# Substitutions in a nanobody against ribosomal protein eL31

Target, large ribosomal subunit protein eL31 from the TACK group of archaea: MAEERKIFLRLGRIVREKYPRRRRAAGEVRTIRRIVARIMKIDQEKVKIDPLLNEIIWSRGNNPPRRLRISVEYDEEEGLATVKPLFE

Starting nanobody: DVQLVESGGGLVQAGGSLRVSCAASGRTDIVALYGWFRQAPGKEREFVAAIITEDGSTYYADSVKGRFTISRDSAKNTVYLQMNSLKPEDTAVYYCAASLYVVYDEIPNAEYYNYWGQGTQVTVSS

Structure prediction before any mutation:
Amino acid sequence: MAEERKIFLRLGRIVREKYPRRRRAAGEVRTIRRIVARIMKIDQEKVKIDPLLNEIIWSRGNNPPRRLRISVEYDEEEGLATVKPLFE
Amino acid sequence: DVQLVESGGGLVQAGGSLRVSCAASGRTDIVALYGWFRQAPGKEREFVAAIITEDGSTYYADSVKGRFTISRDSAKNTVYLQMNSLKPEDTAVYYCAASLYVVYDEIPNAEYYNYWGQGTQVTVSS
């Protein structure tokens, strides 16, 4: 059925070394998708980024968060993982 | 990306203590979780202890709780495992491992670690 995983990610250097400044927010979204797909053992296209998380990543333009806590909810019926920000 | 080198293994009497170290180098700022695993002859590699780099939270296997302490010196990028009250069944090769992420509320699984050291032998004599 549905299951939830709470994950802490350190993204700063990975994103900043791989992506030029103009592309860092988009690069961080791609990086999160890749990591979550690996954790959940699913294709990246099955990973959906919640609009609120996307808003947080873009909130400072191309200066996305270096550290991020997320919640990943997996729907077995649809085979989809939804990635949301984790507030604690 | 991240290199891990263990040291400090050796022979110790049952009931004794030993500290093993893991020196991390390279892109250590990407590491979210350090872990110690061990593998005894004829057995599968098992989780021993882990420490989260962000807040220093620690996790231990039930078999080592109260006897082993994991710690980290962030200035030296070195992770330690202090092993007290050692038993012959603690005899194993001890491996340091590093992961780019932490899955909370789960026992760390060896398959989630991307970087591994070469191992250091710890032998506890009876």
């Amino acid at each position: 059925m549905a299951e939830e995983r709470k994950i802490f990610l350190r993204l700063g250097r990975i994103v900043r070394e791989k992506y030029p400044r103009r592309r860092r927010a988009a690069g961080e979204v791609r990086t999160i998708r890749r990591i979550v797909a690996r954790i959940m053992k699913i294709d990246q296209e099955k990973v959906k980024i919640d609009p609120l998380l996307n808003e947080i990543i873009w909130s400072r333009g191309n200066n996305p968060p270096r550290r991020l806590r997320i919640s990943v909810e997996y729907d077995e019926e649809e085979g989809l993982a939804t990635v949301k920000p984790l507030f604690e | 990306d991240v290199q891990l080198v263990e040291s400090g293994g050796g022979l110790v009497q049952a009931g004794g203590s030993l500290r093993v170290s893991c020196a991390a180098s390279g892109r250590t700022d990407i590491v979210a979780l350090y872990g110690w695993f061990r593998q005894a002859p004829g057995k599968e590699r098992e989780f021993v202890a882990a420490i989260i780099t962000e807040d220093g939270s620690t996790y231990y296997a039930d078999s080592v709780k109260g006897r082993f302490t994991i710690s980290r010196d962030s200035a030296k990028n070195t992770v330690y495992l202090q092993m007290n009250s050692l038993k012959p069944e603690d005899t194993a090769v001890y491996y340091c491992a590093a992961s780019l992420y932490v899955v909370y509320d789960e026992i760390p699984n060896a398959e989630y670690y991307n970087y591994w050291g070469q191992g250091t032998q710890v032998t506890v004599s009876s």

The site on the target combines a strand (R5 to R10), helical residues including R13, I14, I35, R38 and I39, and the nearby R67 and R69. The binder's CDR3 pairs with that strand, CDR1 lies by R10 and R13, and CDR2 reaches F8 and R67. Numbering is sequential along each chain, with no antibody scheme. All structures and changes in binding are computed, not measured.

## L100W

Binder L100, in CDR3, only grazes target F8, L9, R10 and I14. With tryptophan, the binder is predicted to hold the target about as firmly. W100 packs on target I14, T31 and I35 and makes a backbone hydrogen bond with R10, so there seems to be room for bulk but little reward. Leucine stays.

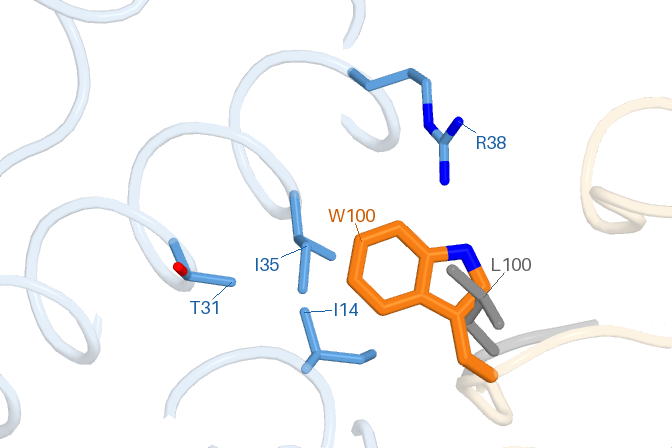
L100W near target I14, T31 and I35, with the old side chain gray, the new one orange and target residues blue. Dashes in these pictures mark polar contacts in a single prediction; the text follows the consensus of the predictions, so the two can differ.

## Y104Q

Binder Y104, in CDR3, pairs with the backbone of target K6, packs on K6, I7 and F8, and hydrogen-bonds to R69. Glutamine is a predicted loss for binding. No reliable pose emerges, perhaps because the ring's packing helps seat the loop.

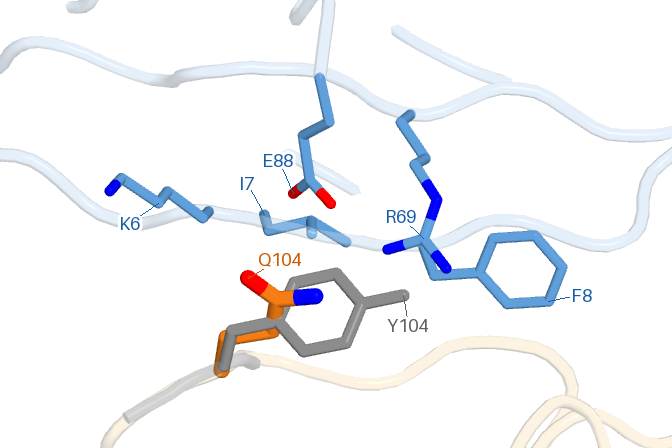
Y104Q near target K6, I7, F8 and R69.

## I30E/L100F

Binder I30, in CDR1, packs on target I14, while L100 makes only glancing contact. Binding is expected to increase, and both substitutions are carried forward. E30 hydrogen-bonds to the target backbone at G12 and R13, while F100 packs on I14 and pairs with the R10 backbone. An acid plausibly suits this basic patch, though either change could be responsible.

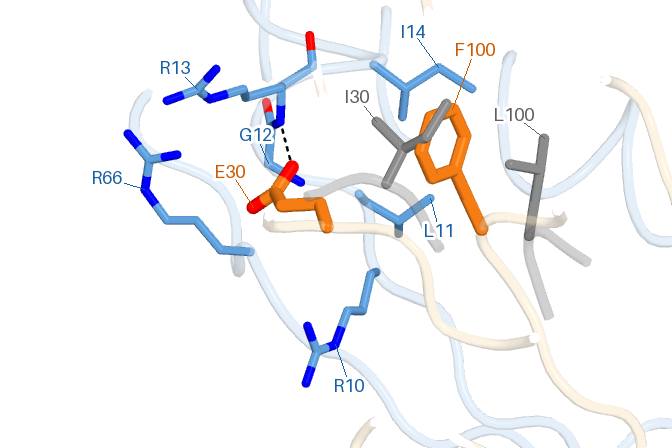
I30E/L100F near target R10, G12, R13 and I14.

## F100L/N114K

Binder F100 packs on target I14, and N114, in CDR3, brushes R38. This variant is predicted to hold the target about as firmly as the best design so far, which stands. L100 keeps phenylalanine's contacts, and K114 finds no lasting partner. Position 100 appears to accept several hydrophobic side chains.

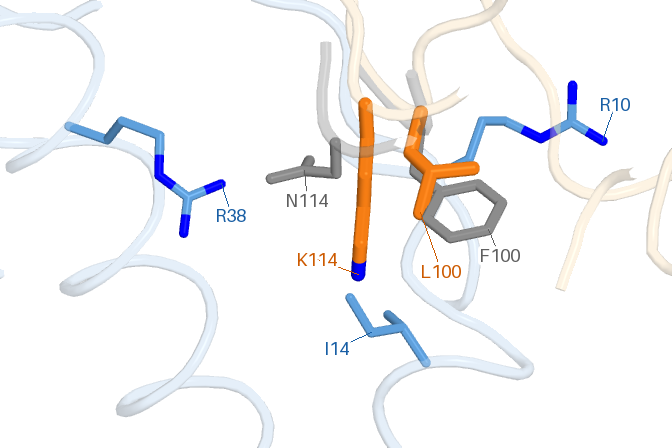
F100L/N114K near target R10, I14 and R38.

## V103F/Y113E

In CDR3, V103 packs on target R5, I7 and I39, and Y113 skims R38. The pair is a large predicted loss and gives no dependable pose. Phenylalanine may crowd valine's niche, but the loss of the binder's Y113 could also matter.

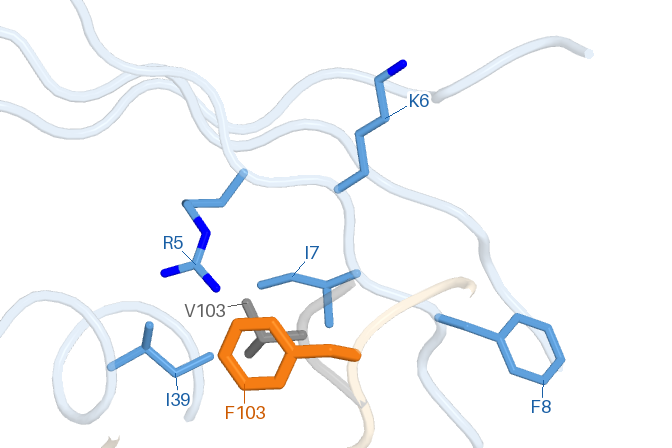
V103F near target R5, I7 and I39.

## V31Y

Binder V31, in CDR1, has only slight contact with target R10. With tyrosine, binding is expected to increase greatly, and Y31 is kept. The contacts do not explain this: Y31 itself hardly meets R10, and although binder D105 gains a salt bridge to target R5, E30 loses its hydrogen bonds to the target backbone.

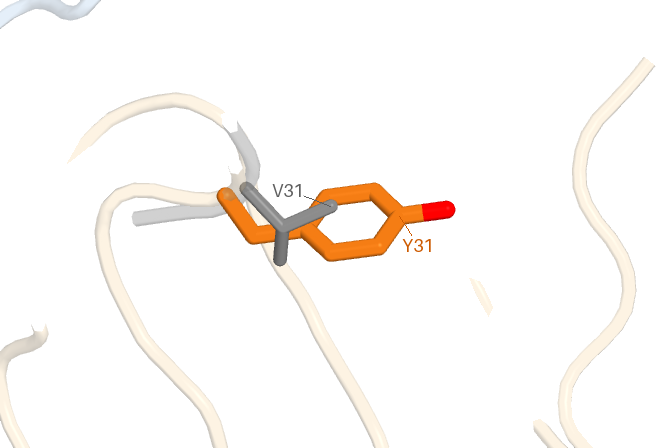
V31Y, with no target residue close enough to be drawn.

## E54D/S99G

Binder E54, in CDR2, packs on target F8 and forms salt bridges with R10 and R67; S99, in CDR3, has no stable contact. The variant is predicted to hold the target more firmly and becomes the best design so far. D54 stays on F8 and bridges R67 and R69, while G99 remains without a partner. The shorter acid may fit these arginines better, or glycine may relax the loop.

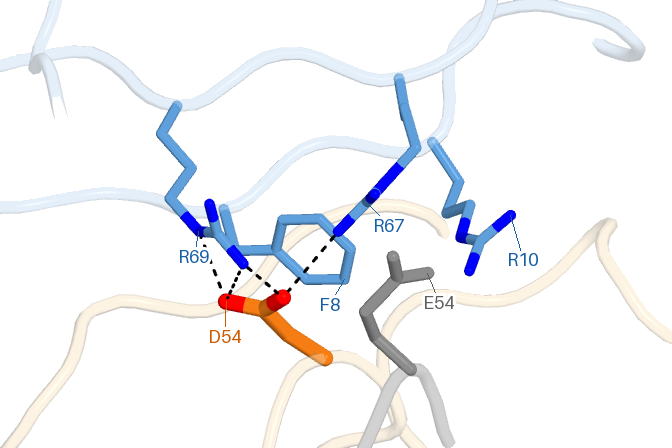
E54D near target F8, R10, R67 and R69.

## V102Y/V103L

Binder V102, in CDR3, packs on target F8 and pairs with its backbone, and V103 packs on I7 and I39. Enlarging both is a large predicted loss. The backbone pairing survives, but Y102 no longer packs on F8, and L103 loses I7. Compact, β-branched valines probably suit this strand pairing better.

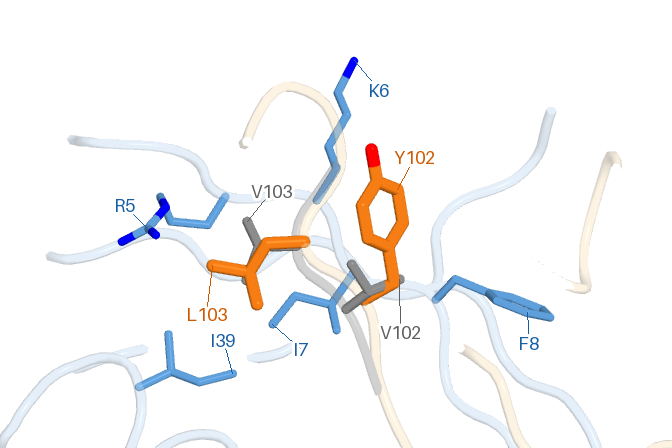
V102Y/V103L near target I7, F8 and I39.

## Y104S

Binder Y104 lies across target K6, I7 and F8. With serine, binding is expected to fall sharply. S104 keeps the backbone pairing and adds a hydrogen bond to the K6 backbone, yet leaves I7 and F8. That bond apparently cannot replace the lost packing.

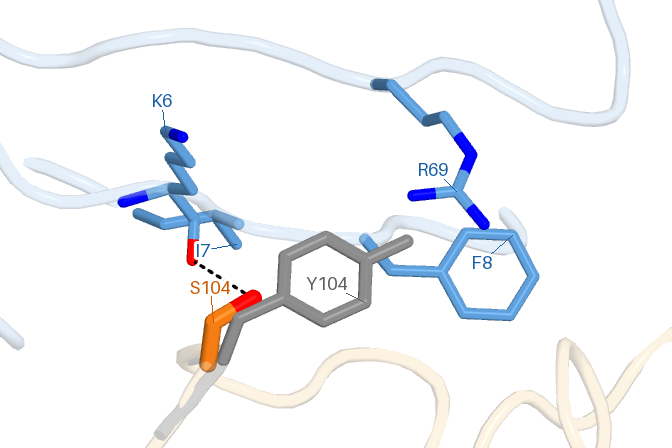
Y104S near target K6, I7 and F8.

## A32L/E111D

Binder A32, in CDR1, packs on target F8 and R10, and E111, in CDR3, makes a backbone hydrogen bond to R38. The variant is predicted to hold the target far less firmly. Both new residues keep those contacts, but binder V102 stops packing on F8. Leucine may crowd it out, though D111 could share the blame.

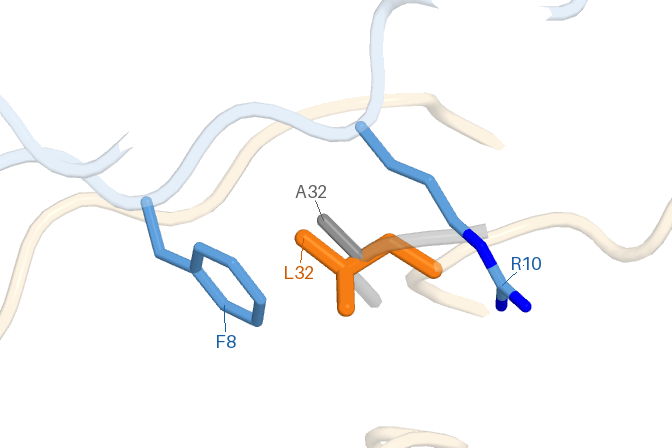
A32L near target F8 and R10.

## D54F

Binder D54 touches target F8 and pairs with R67 and R69. Phenylalanine is a large predicted loss, with no trustworthy pose. A neutral ring cannot form salt bridges, which suggests that these arginines need an acidic partner.

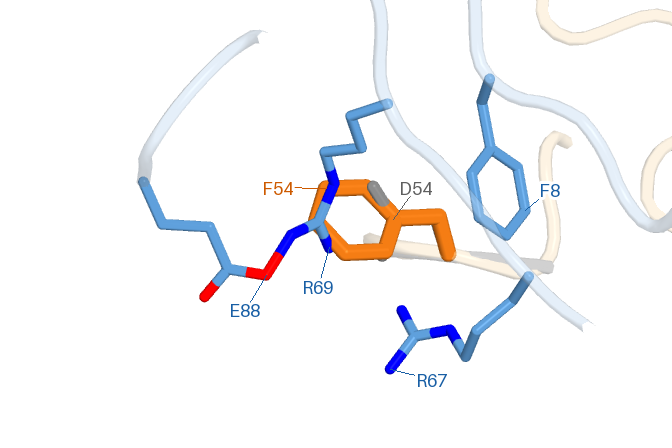
D54F overlaid on the earlier design's pose, near target F8, R67 and R69.

## E30N/T53F

Binder E30 now forms salt bridges with target R13 and R16, while T53, in CDR2, grazes F8 and R10. Binding is expected to drop steeply. N30 packs on R13 but makes neither bridge, and F53 scarcely reaches R10. Lost charge is a likely cause, although the added bulk at 53 may contribute.

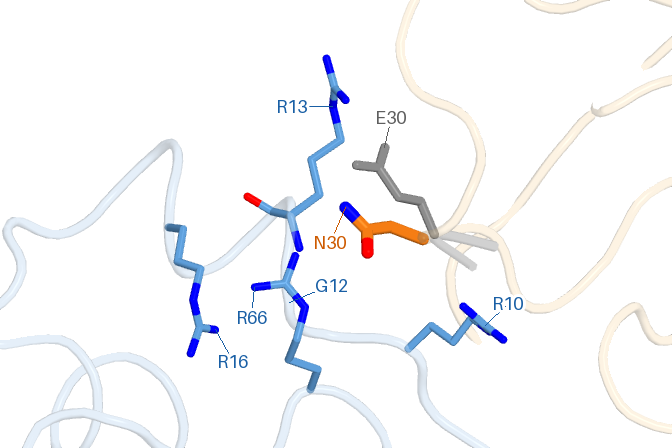
E30N near target R13 and R16.

## Y31L/Y101N

Binder Y31 brushes target R10 and R13, while Y101, in CDR3, packs on L9, I35 and I39. The variant is predicted to hold the target much less firmly. L31 remains peripheral, N101 keeps only L9, and binder F100 loses its backbone bond to R10. Asparagine is probably too small and polar for this hydrophobic patch, but the tyrosine at 31 is gone too.

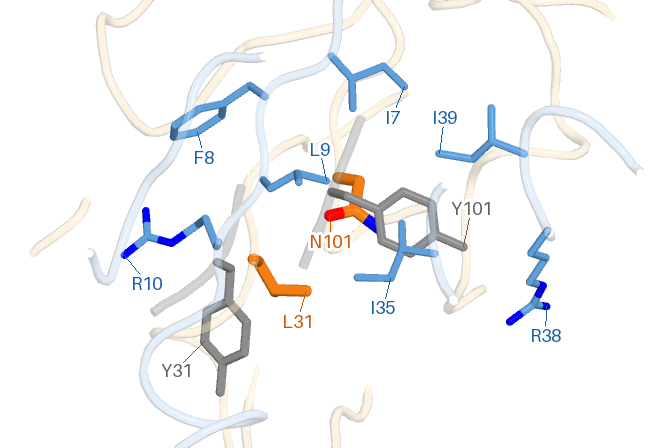
Y31L/Y101N near target L9, R10, I35 and I39.

## Y101F/Y104K

Binder Y101 covers target L9, I35 and I39, and Y104 covers K6, I7 and F8. The pair is predicted to be roughly neutral and is not adopted. F101 keeps the same contacts, so the hydroxyl seems dispensable. K104 still packs on K6 and F8, its long aliphatic stem perhaps standing in for the ring where glutamine and serine could not.

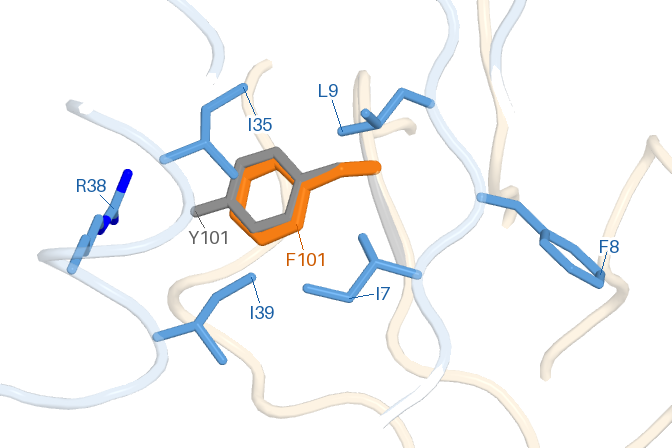
Y101F near target L9, I35 and I39.

## Y101L/V102E

Binder Y101 rests on the target's hydrophobic patch, and V102 on F8. Binding is expected to decrease greatly, and no convincing pose is found. Leucine may underfill the patch, or glutamate may sit poorly against F8; the two effects cannot be separated.

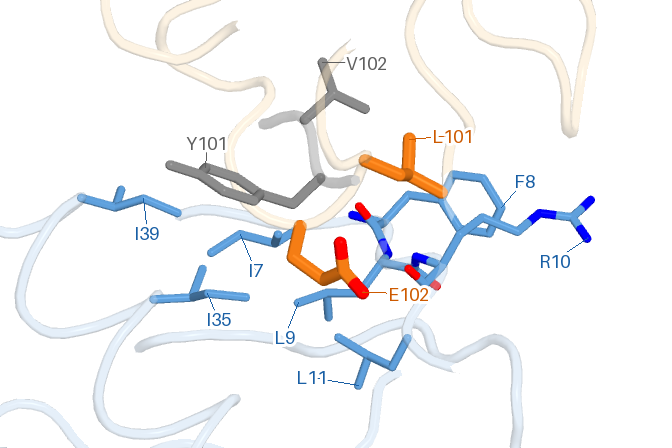
Y101L/V102E overlaid on the earlier design's pose, near target F8, L9, I35 and I39.

## V102R/Y104T

Binder V102 and Y104 both pair with the target strand and pack on F8. The variant is predicted to hold the target less firmly. R102 stays on F8 but brings positive charge near target R69, and T104, like serine, loses I7 and F8. Repulsion and reduced packing may both play a part.

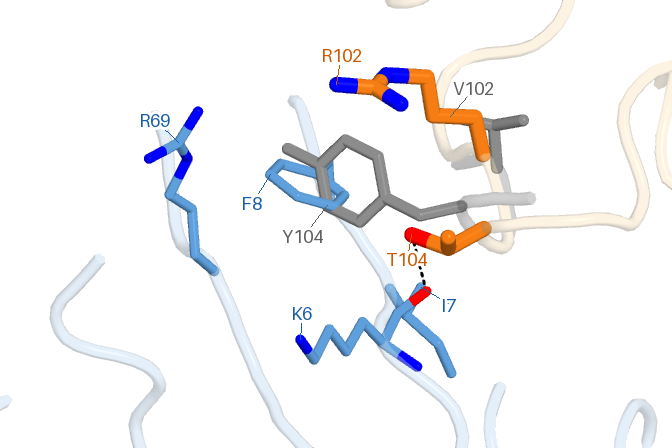
V102R/Y104T near target K6, I7, F8 and R69.

## Y101P

Binder Y101 packs on target L9, I35 and I39. Proline is a large predicted loss. The pose shifts, P101 packs on R10 instead, and binder F100 loses its backbone bond to R10. Proline likely both vacates the patch and distorts the paired strand.

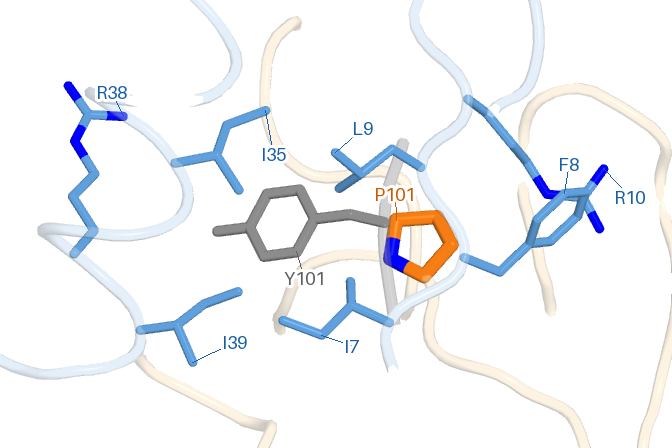
Y101P near target L9, R10, I35 and I39.

## Y31Q

Binder Y31 makes only light contact with target R10 and R13. With glutamine, binding is expected to decrease. Q31 is also marginal, but binder E30 loses its salt bridge to R13. Tyrosine may act indirectly by shaping CDR1, since valine is also predicted to be weaker here.

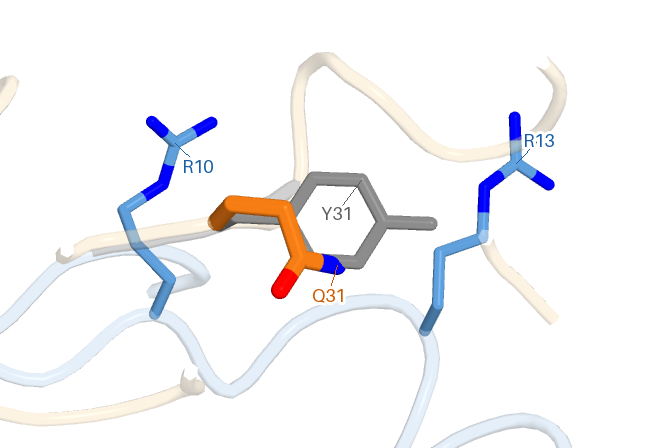
Y31Q near target R10 and R13.

## What the target wants from a binder

The best design overall carries I30E/V31Y/E54D/S99G/L100F. It is predicted to bind far better than the start, with a confidently modelled interface.

Final sequence: DVQLVESGGGLVQAGGSLRVSCAASGRTDEYALYGWFRQAPGKEREFVAAIITDDGSTYYADSVKGRFTISRDSAKNTVYLQMNSLKPEDTAVYYCAAGFYVVYDEIPNAEYYNYWGQGTQVTVSS

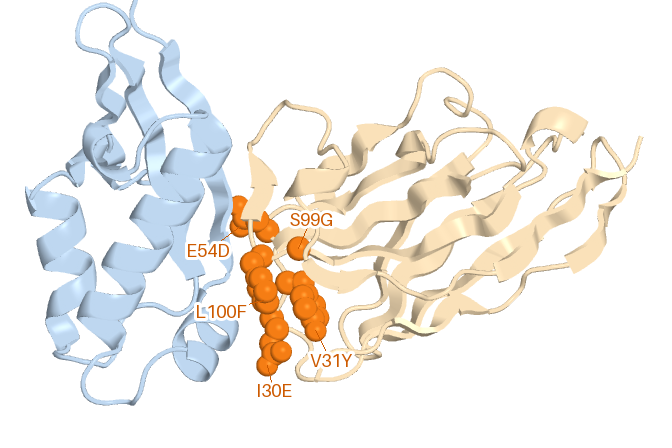
The final complex, with the target pale blue, the binder pale orange and side chains that differ from the start as orange spheres.

The predictions favor a CDR3 whose backbone at 100, 102 and 104 pairs with target R10, F8 and K6. Along it, they favor a hydrophobic residue at 100, an aromatic ring at 101 against target L9, I35 and I39, and valines at 102 and 103. Position 104 suits tyrosine packed on target F8, with lysine tolerated alongside F101.

Around this core, they favor acids facing the target's arginines: binder D54 at R67 and R69, and E30 at R13 and R16. They also favor tyrosine at 31, despite its scant direct contact.

They argue against proline at 101, serine or glutamine at 104, and phenylalanine in place of the acid at 54. Extra bulk at 32, 102 or 103 and a neutral residue at 30 also look unfavorable, though that evidence comes only from paired substitutions.